The target is a PIN domain protein from Terriglobia.

Target sequence: MVTYIDTNTVIFLHGGRLDRISTKAQGQIDTSDLAISPMVLLEIQMLYEKGKIKYDANRILSDLNQQIGLSVCQISMTSVVNSALAMSWTRDPGDRLITANAHANNESPLITSDRNIQDHYQNTIW

Starting nanobody, numbered sequentially along the chain: QVQLQESGGGLVQPGGSLRLSCAASGTNSKLLAMGWYRQAPGKERELVASIPLTGYTKYAESVEGRFTISRDNVKNTLYLQMNSLKPEDTAMYYCRDDISGSWGQGTQVTVSS

Predicted starting complex, target first:
Amino acid sequence: MVTYIDTNTVIFLHGGRLDRISTKAQGQIDTSDLAISPMVLLEIQMLYEKGKIKYDANRILSDLNQQIGLSVCQISMTSVVNSALAMSWTRDPGDRLITANAHANNESPLITSDRNIQDHYQNTIW
Amino acid sequence: QVQLQESGGGLVQPGGSLRLSCAASGTNSKLLAMGWYRQAPGKERELVASIPLTGYTKYAESVEGRFTISRDNVKNTLYLQMNSLKPEDTAMYYCRDDISGSWGQGTQVTVSS
């Protein structure tokens, strides 16, 4: 089973901020194959460009691939967007596409501390 | 339920070396966060070295530069290379899965003339 991870959690993992990640989420990371939506890579890169984080998306992905086996999901954008069409509970394109990616992958688990996603996607882990 | 088995302990002279091993089995865990702990007679169990889920390995100040934690992901085995051993290193050494909280049975290390 593949577990998906949101942008903030990826950043905390890379920065070693394990104190910001719940015990339940850490357990899920330790027992699952791990992936991110390509949208997470884009969000990381934009944060880097704004000076909000120290490392770019390629560095973060490479490091976490080595440390915890993190990979990037390969399903079609059309499949993801089709799942996103019904997600009117958010107008944030990033949250919407990240959630839709997990949903389009057989409603896979999504690690997120975001309350709005937790309230509307049944298979969140935190 | 992870099962952990330590080995490699024994009696060694000051300045000597030992390599401890911890074999893990019986789990769906990737064993990403693991540590070595020790307990000397009359003392509380203390962290010696750990590999966290992500980030840098950690060492107790008293062992830094002398001990090295490592792992073999193919064999699911955690190691502790202990060099320049001192009498103060005498203790029961335990490995631990820091995610599940599971402990091994321990292996005795005794540093004595």

All structures and binding effects described here were predicted by computation, and none was measured at the bench.

The first candidate, Ser29Arg+Thr54Ser, was expected to bind far more weakly than the starting design, which remained the template for further edits. Binder Ser29 in CDR1 had hydrogen-bonded to target Asp30, while Thr54 in CDR2 had rested against target Leu13 and bonded to its backbone. No reliable pose emerged. Arginine complements aspartate in charge, but may have been too long to replace serine.

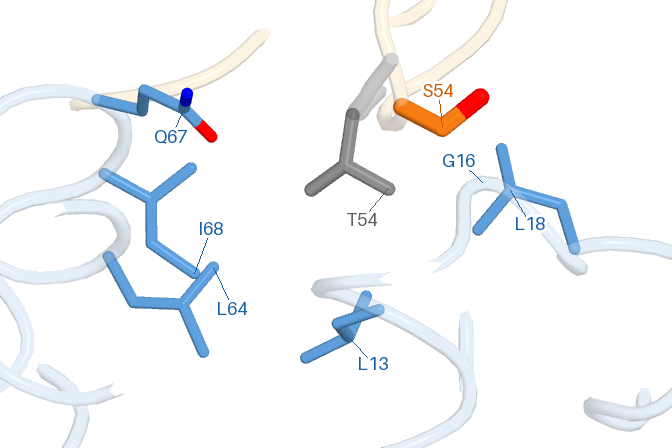
Thr54Ser is shown with the old side chain in gray, the new one in orange, and target residues including Leu13, Gly16 and Leu18 in blue. The close-ups each come from a single predicted structure, whose polar contacts are dashed; the text goes by what most predictions agree on, which may be fewer bonds.

Asn28Asp+Leu31Tyr+Leu53Ser made for a much worse predicted binder, with no trustworthy placement. In the template, Asn28 lay against target Thr31, the Leu31 backbone bonded to target Asp30, and Leu53 touched target Leu18, Gln26 and Ile29. Serine plausibly left that largely nonpolar surface uncovered.

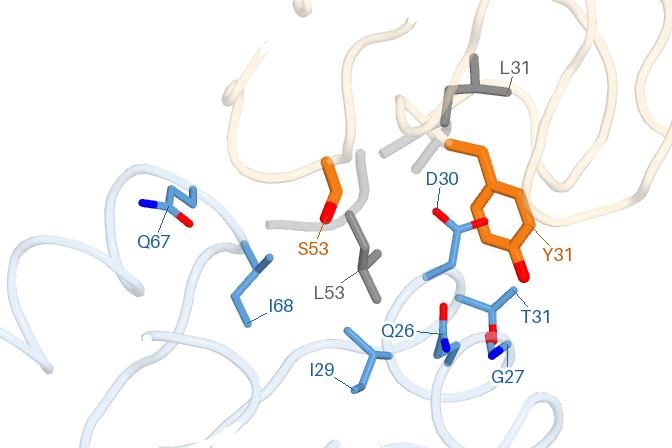
Leu53Ser and Leu31Tyr are overlaid on the template pose near target Gln26, Ile29 and Asp30.

Pro52Val+Tyr56Asn gave a predicted gain in affinity and became the template. Binder Pro52 had only grazed target Leu18, whereas valine packed against it. Tyr56 had lacked a steady partner, whereas asparagine hydrogen-bonded to the target's Gly15 backbone. Either edit could have helped. Elsewhere, binder Lys30 gained contact with target Leu34, and Thr54 lost its bond to target Leu13.

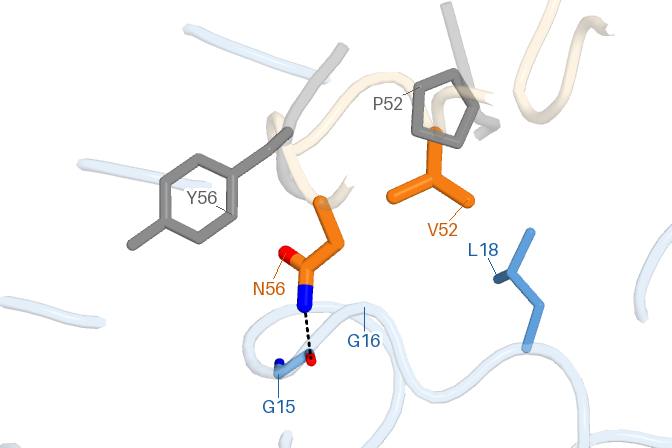
Tyr56Asn and Pro52Val appear beside target Gly15, Gly16 and Leu18.

The binder with Asn28Arg+Lys30Gly was predicted to bind far less avidly than this template, and could not be placed reliably. Its Asn28 had been marginal, but Lys30 had bonded to the backbones of target Ile29, Asp30 and Ser32 and lain against target Leu34 and Ile68. Glycine probably removed an anchor and loosened the loop.

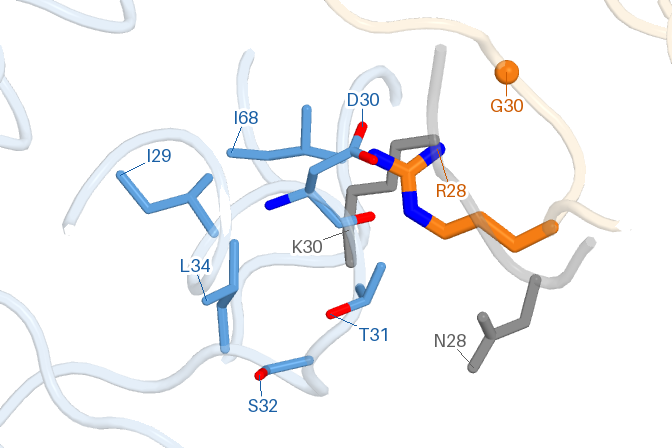
Lys30Gly and Asn28Arg are superimposed on the template pose by target Ile29, Asp30, Thr31 and Ser32.

Introducing Leu32Arg+Leu53Ile+Asn56Gly sharply lowered the computed affinity and left the pose uncertain. Binder Leu32 had covered target Ile29 and Asp30, and Leu53, in this template, met target Gln67 and Ile68. A charge at the first site, altered branching at the second, or loss of the binder's Asn56 amide could each have contributed.

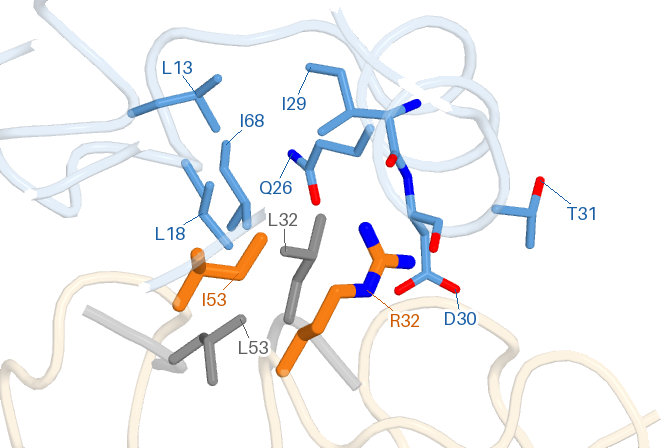
Leu32Arg and Leu53Ile are laid onto the template pose near target Ile29, Asp30 and Ile68.

One would have expected Ser29Ile+Leu31Pro to bind much more weakly than the template, and no convincing complex formed in the model. Both original residues had hydrogen-bonded to target Asp30, Leu31 through its backbone. Isoleucine has no hydroxyl and proline no backbone NH, so the pair likely deprived that aspartate of donors.

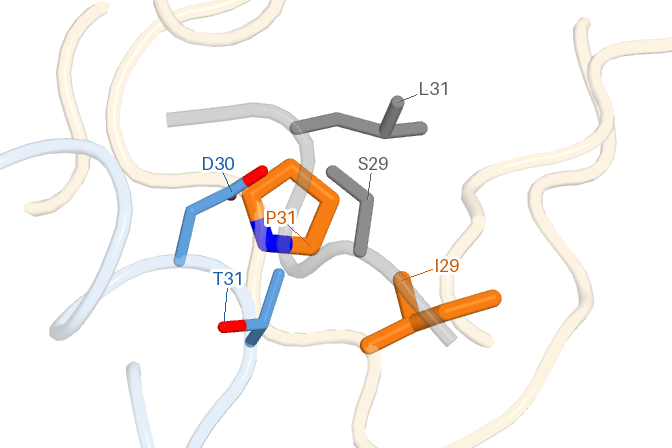
Ser29Ile and Leu31Pro are drawn with target Asp30 and Thr31.

Against the target, Leu31Phe+Leu32His made for a far poorer modelled binder, without a settled pose. Phenylalanine could in principle have kept the backbone bond to target Asp30, though its bulk might have disturbed the loop. The more polar histidine may have been a poor substitute for leucine against target Ile29.

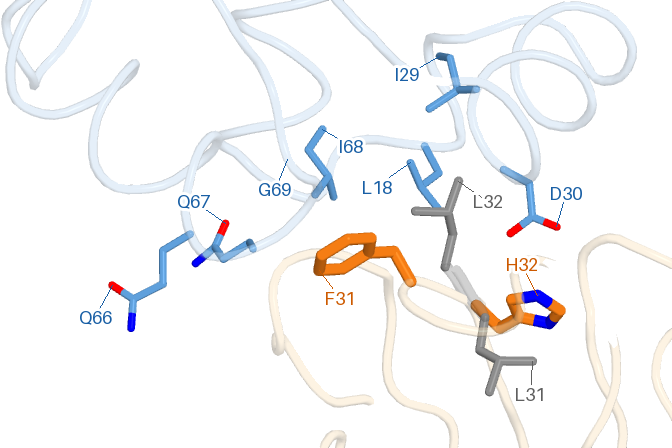
Leu32His and Leu31Phe are overlaid on the template pose beside target Ile29, Asp30, Gln67 and Ile68.

Leu32Ala+Leu53Ile brought a large predicted loss of affinity, again with no dependable geometry. Both edits preserved nonpolar character, which suggested that shape mattered too. Alanine may have fallen short of target Ile29, or isoleucine may have sat awkwardly against target Gln67 and Ile68.

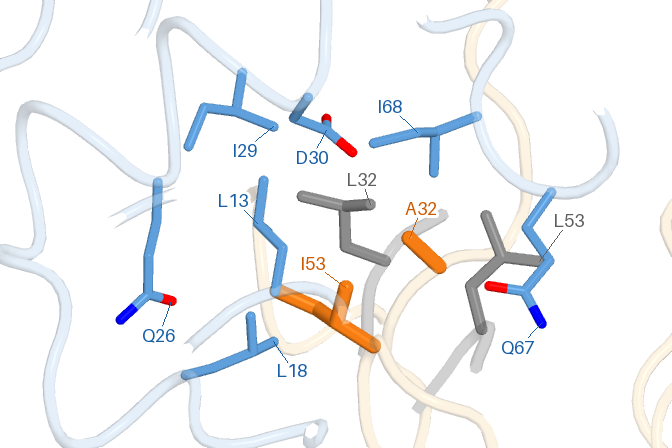
Leu32Ala and Leu53Ile are set on the template pose near target Ile29, Asp30, Gln67 and Ile68.

The candidate with Leu32Asn+Asn56Leu was expected to bind much less avidly than the template. Its placement was unresolved, but the chemistry looked mismatched at both sites. A polar amide replaced the leucine against target Ile29, and a hydrocarbon replaced the asparagine bonded to target Gly15.

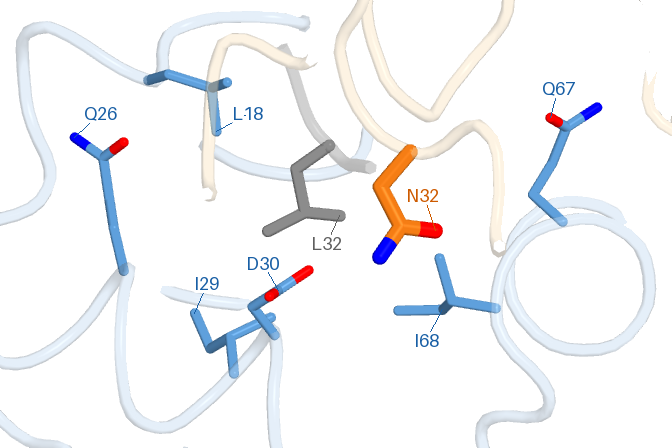
Leu32Asn is shown among target Leu18, Ile29, Asp30 and Ile68.

Introducing Leu53Phe+Asn56Tyr greatly raised the predicted affinity, and this candidate became the template. Phenylalanine kept leucine's contacts with target Gln67 and Ile68 and also reached target Leu13 and Leu64. The restored Tyr56 traded the hydrogen bond for packing against target Gly15 and Gly16, and binder Thr54 also settled against Gly16. Fuller coverage of a hydrophobic patch by the Phe53 ring was an attractive explanation, although the edits were not separated.

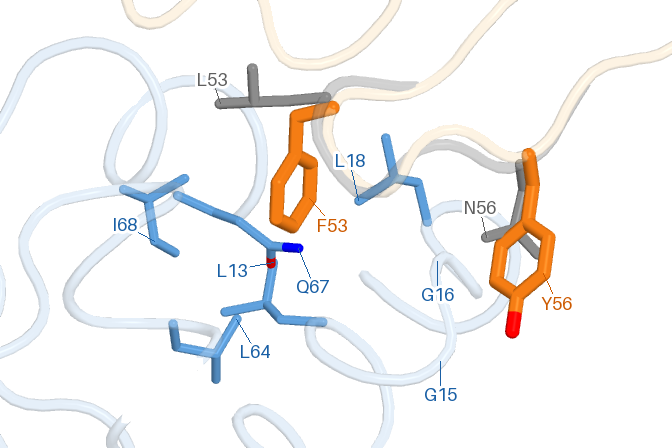
Leu53Phe and Asn56Tyr appear with target Leu13, Gly15, Gly16, Leu64, Gln67 and Ile68.

Ser29Arg+Leu32Thr+Thr54Asn was expected to bind far more weakly than the new template, and yielded no credible pose. It altered the serine bonded to target Asp30, the leucine covering target Ile29 and the threonine against target Gly16, so the damage could not be assigned to one site.

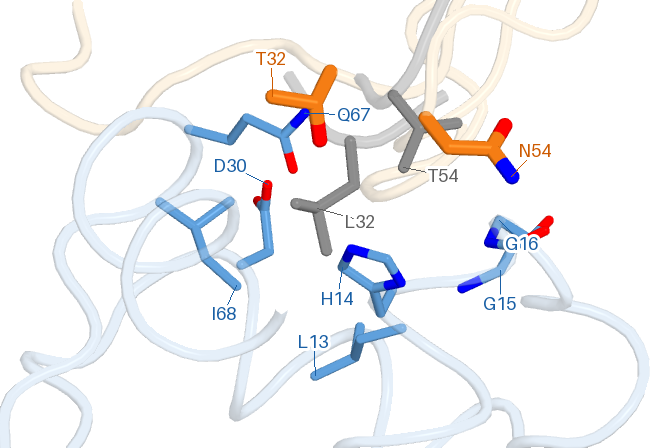
Leu32Thr and Thr54Asn are superimposed on the template pose near target Leu13, Gly16 and Asp30.

Ser29Val+Leu31Glu+Phe53Leu made for a much worse predicted binder whose orientation was unclear. Valine removed a hydroxyl beside target Asp30, and glutamate may have repelled that same aspartate. Returning to leucine presumably also surrendered the ring's reach to target Leu13 and Leu64.

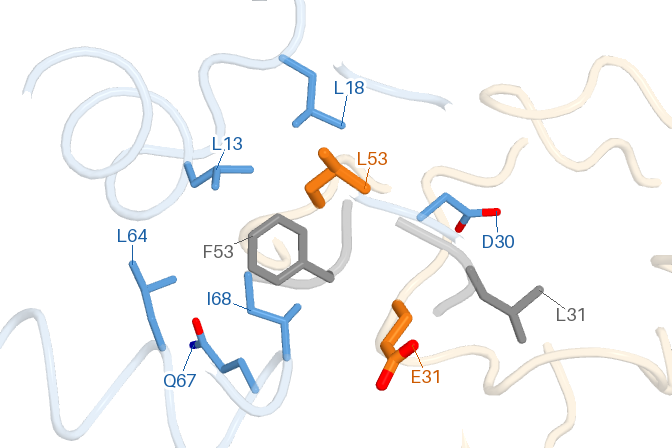
Phe53Leu and Leu31Glu are laid onto the template pose with target Leu13, Asp30, Leu64 and Ile68.

For Ala33Glu+Tyr56Asn, the prediction was a steep loss of affinity, with no secure placement. Binder Ala33 had just brushed target Leu18, and Tyr56 had covered target Gly15 and Gly16. Since an earlier template had accommodated Asn56, the likelier culprit was a larger, charged side chain beside the target's leucine.

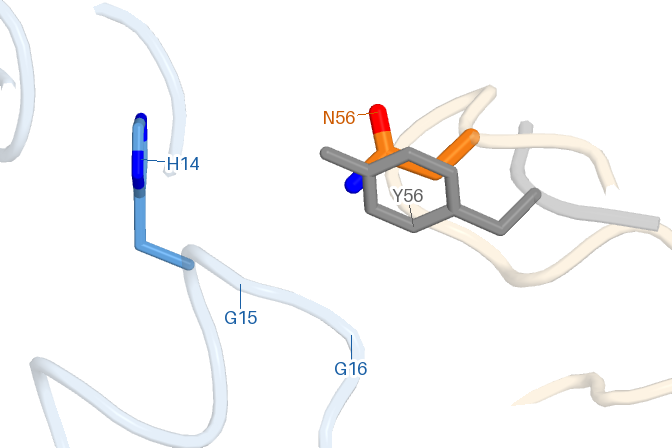
Tyr56Asn is drawn beside target His14, Gly15 and Gly16.

The binder with Asn28Ala+Ser29Ala+Ile99Glu was computed to bind far less avidly than the template, and its pose was doubtful. The alanines trimmed side chains that had met target Thr31 and Asp30. In CDR3, Ile99 had leaned on target Gln26 and Asp30, and glutamate probably added repulsion where binder Asp97 already lay near that aspartate.

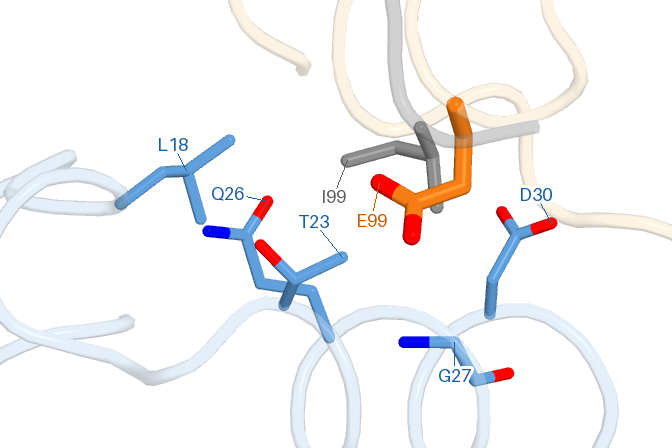
Ile99Glu appears with target Thr23, Gln26, Gly27 and Asp30.

Introducing Tyr56Asn+Asp98Ile+Ile99Val raised the predicted affinity, and these edits passed into the template. Asn56 regained its bond to the target's Gly15 backbone, binder Val52 added contact with target Gly16, and Val99 kept the packing against target Gln26 and Asp30. Binder residue 98 had no steady partner before or after. Removing its charge may have helped, but the contacts did not explain any contribution from it.

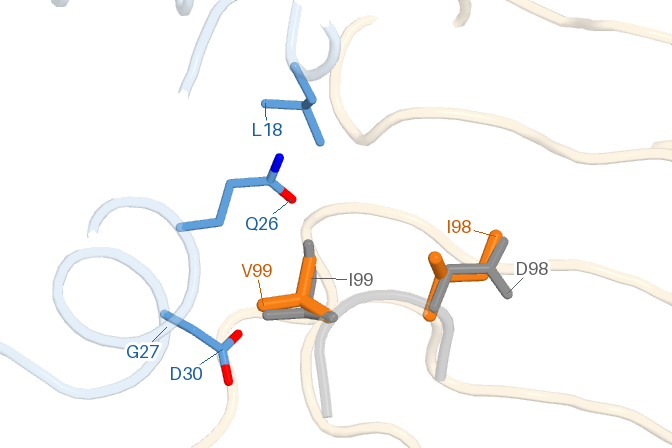
Ile99Val and Asp98Ile are shown with target Leu18, Gln26, Gly27 and Asp30.

One would have expected Phe53Thr+Val99Gln to bind much more weakly than that template. Threonine lost target Leu13 and Leu64 and only skimmed Gln67 and Ile68. Binder Gln99 and Thr54 gained bonds to the backbones of target Gln26 and Leu13, respectively, and binder Asp97 no longer sat close to target Asp30. These changes apparently could not repay the lost packing.

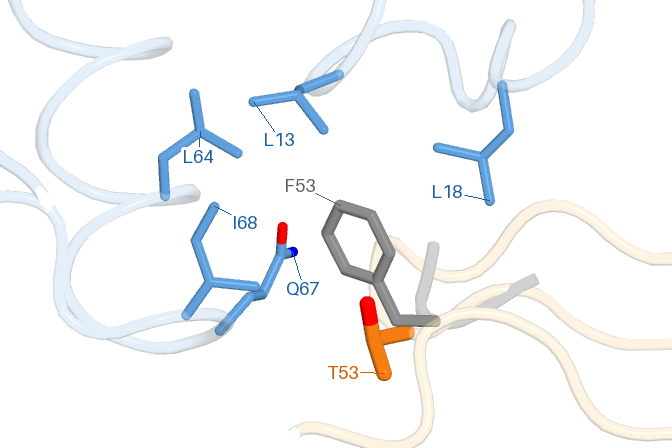
Phe53Thr is drawn among target Leu13, Leu64, Gln67 and Ile68.

Leu32Lys+Val52Tyr made for a far worse modelled binder with no well-defined pose. Lysine put a charge where leucine had covered target Ile29, and the neighbouring target Asp30 evidently offered no rescue. Tyrosine may also have been too large for valine's place against target Gly16 and Leu18.

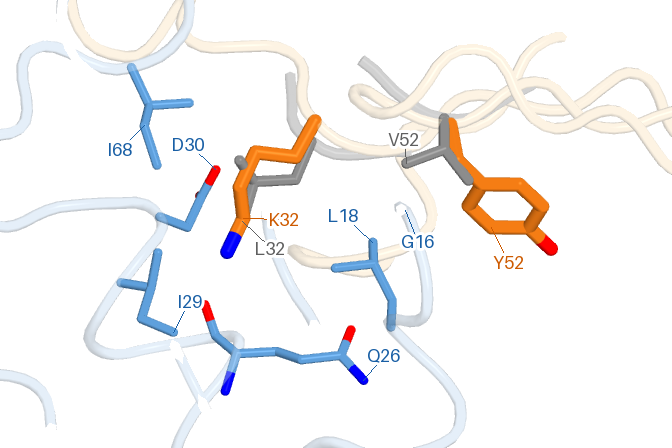
Leu32Lys and Val52Tyr are overlaid on the template pose near target Gly16, Leu18, Ile29 and Asp30.

The best design overall carried Pro52Val+Leu53Phe+Tyr56Asn+Asp98Ile+Ile99Val. It was predicted to bind far better than the starting nanobody, and its interface was modelled with confidence.

Final sequence: QVQLQESGGGLVQPGGSLRLSCAASGTNSKLLAMGWYRQAPGKERELVASIVFTGNTKYAESVEGRFTISRDNVKNTLYLQMNSLKPEDTAMYYCRDIVSGSWGQGTQVTVSS

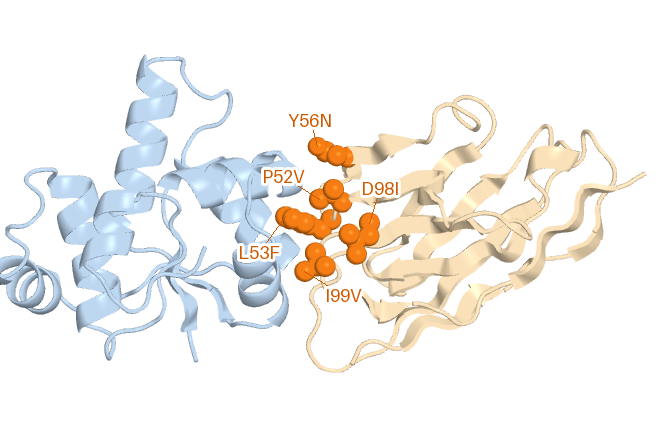
The final complex is shown with the target in pale blue, the binder in pale orange, and side chains that differ from the start as orange spheres.

Because edits always came in groups, the preferences of single positions remained inferences. In CDR1, the predictions favored preserving the grip around target Asp30: a small hydrogen-bonding Ser29, a long Lys30 reaching the target backbone, an undisturbed backbone at Leu31, and a nonpolar Leu32 against target Ile29. In CDR2, they favored a compact Val52 against target Leu18 and an aromatic Phe53 across target Leu13, Leu64, Gln67 and Ile68. Binder Thr54 and Asn56 met the target's glycine loop, where Tyr56 was also accommodated. In CDR3, valine or isoleucine at 99 suited the surface of target Gln26 and Asp30.

The predictions argued against shrinking binder positions 30, 32 or 53, placing polar or charged groups at 32, 33 or 53, and adding acidic residues near target Asp30, where binder Asp97 still presented a like charge.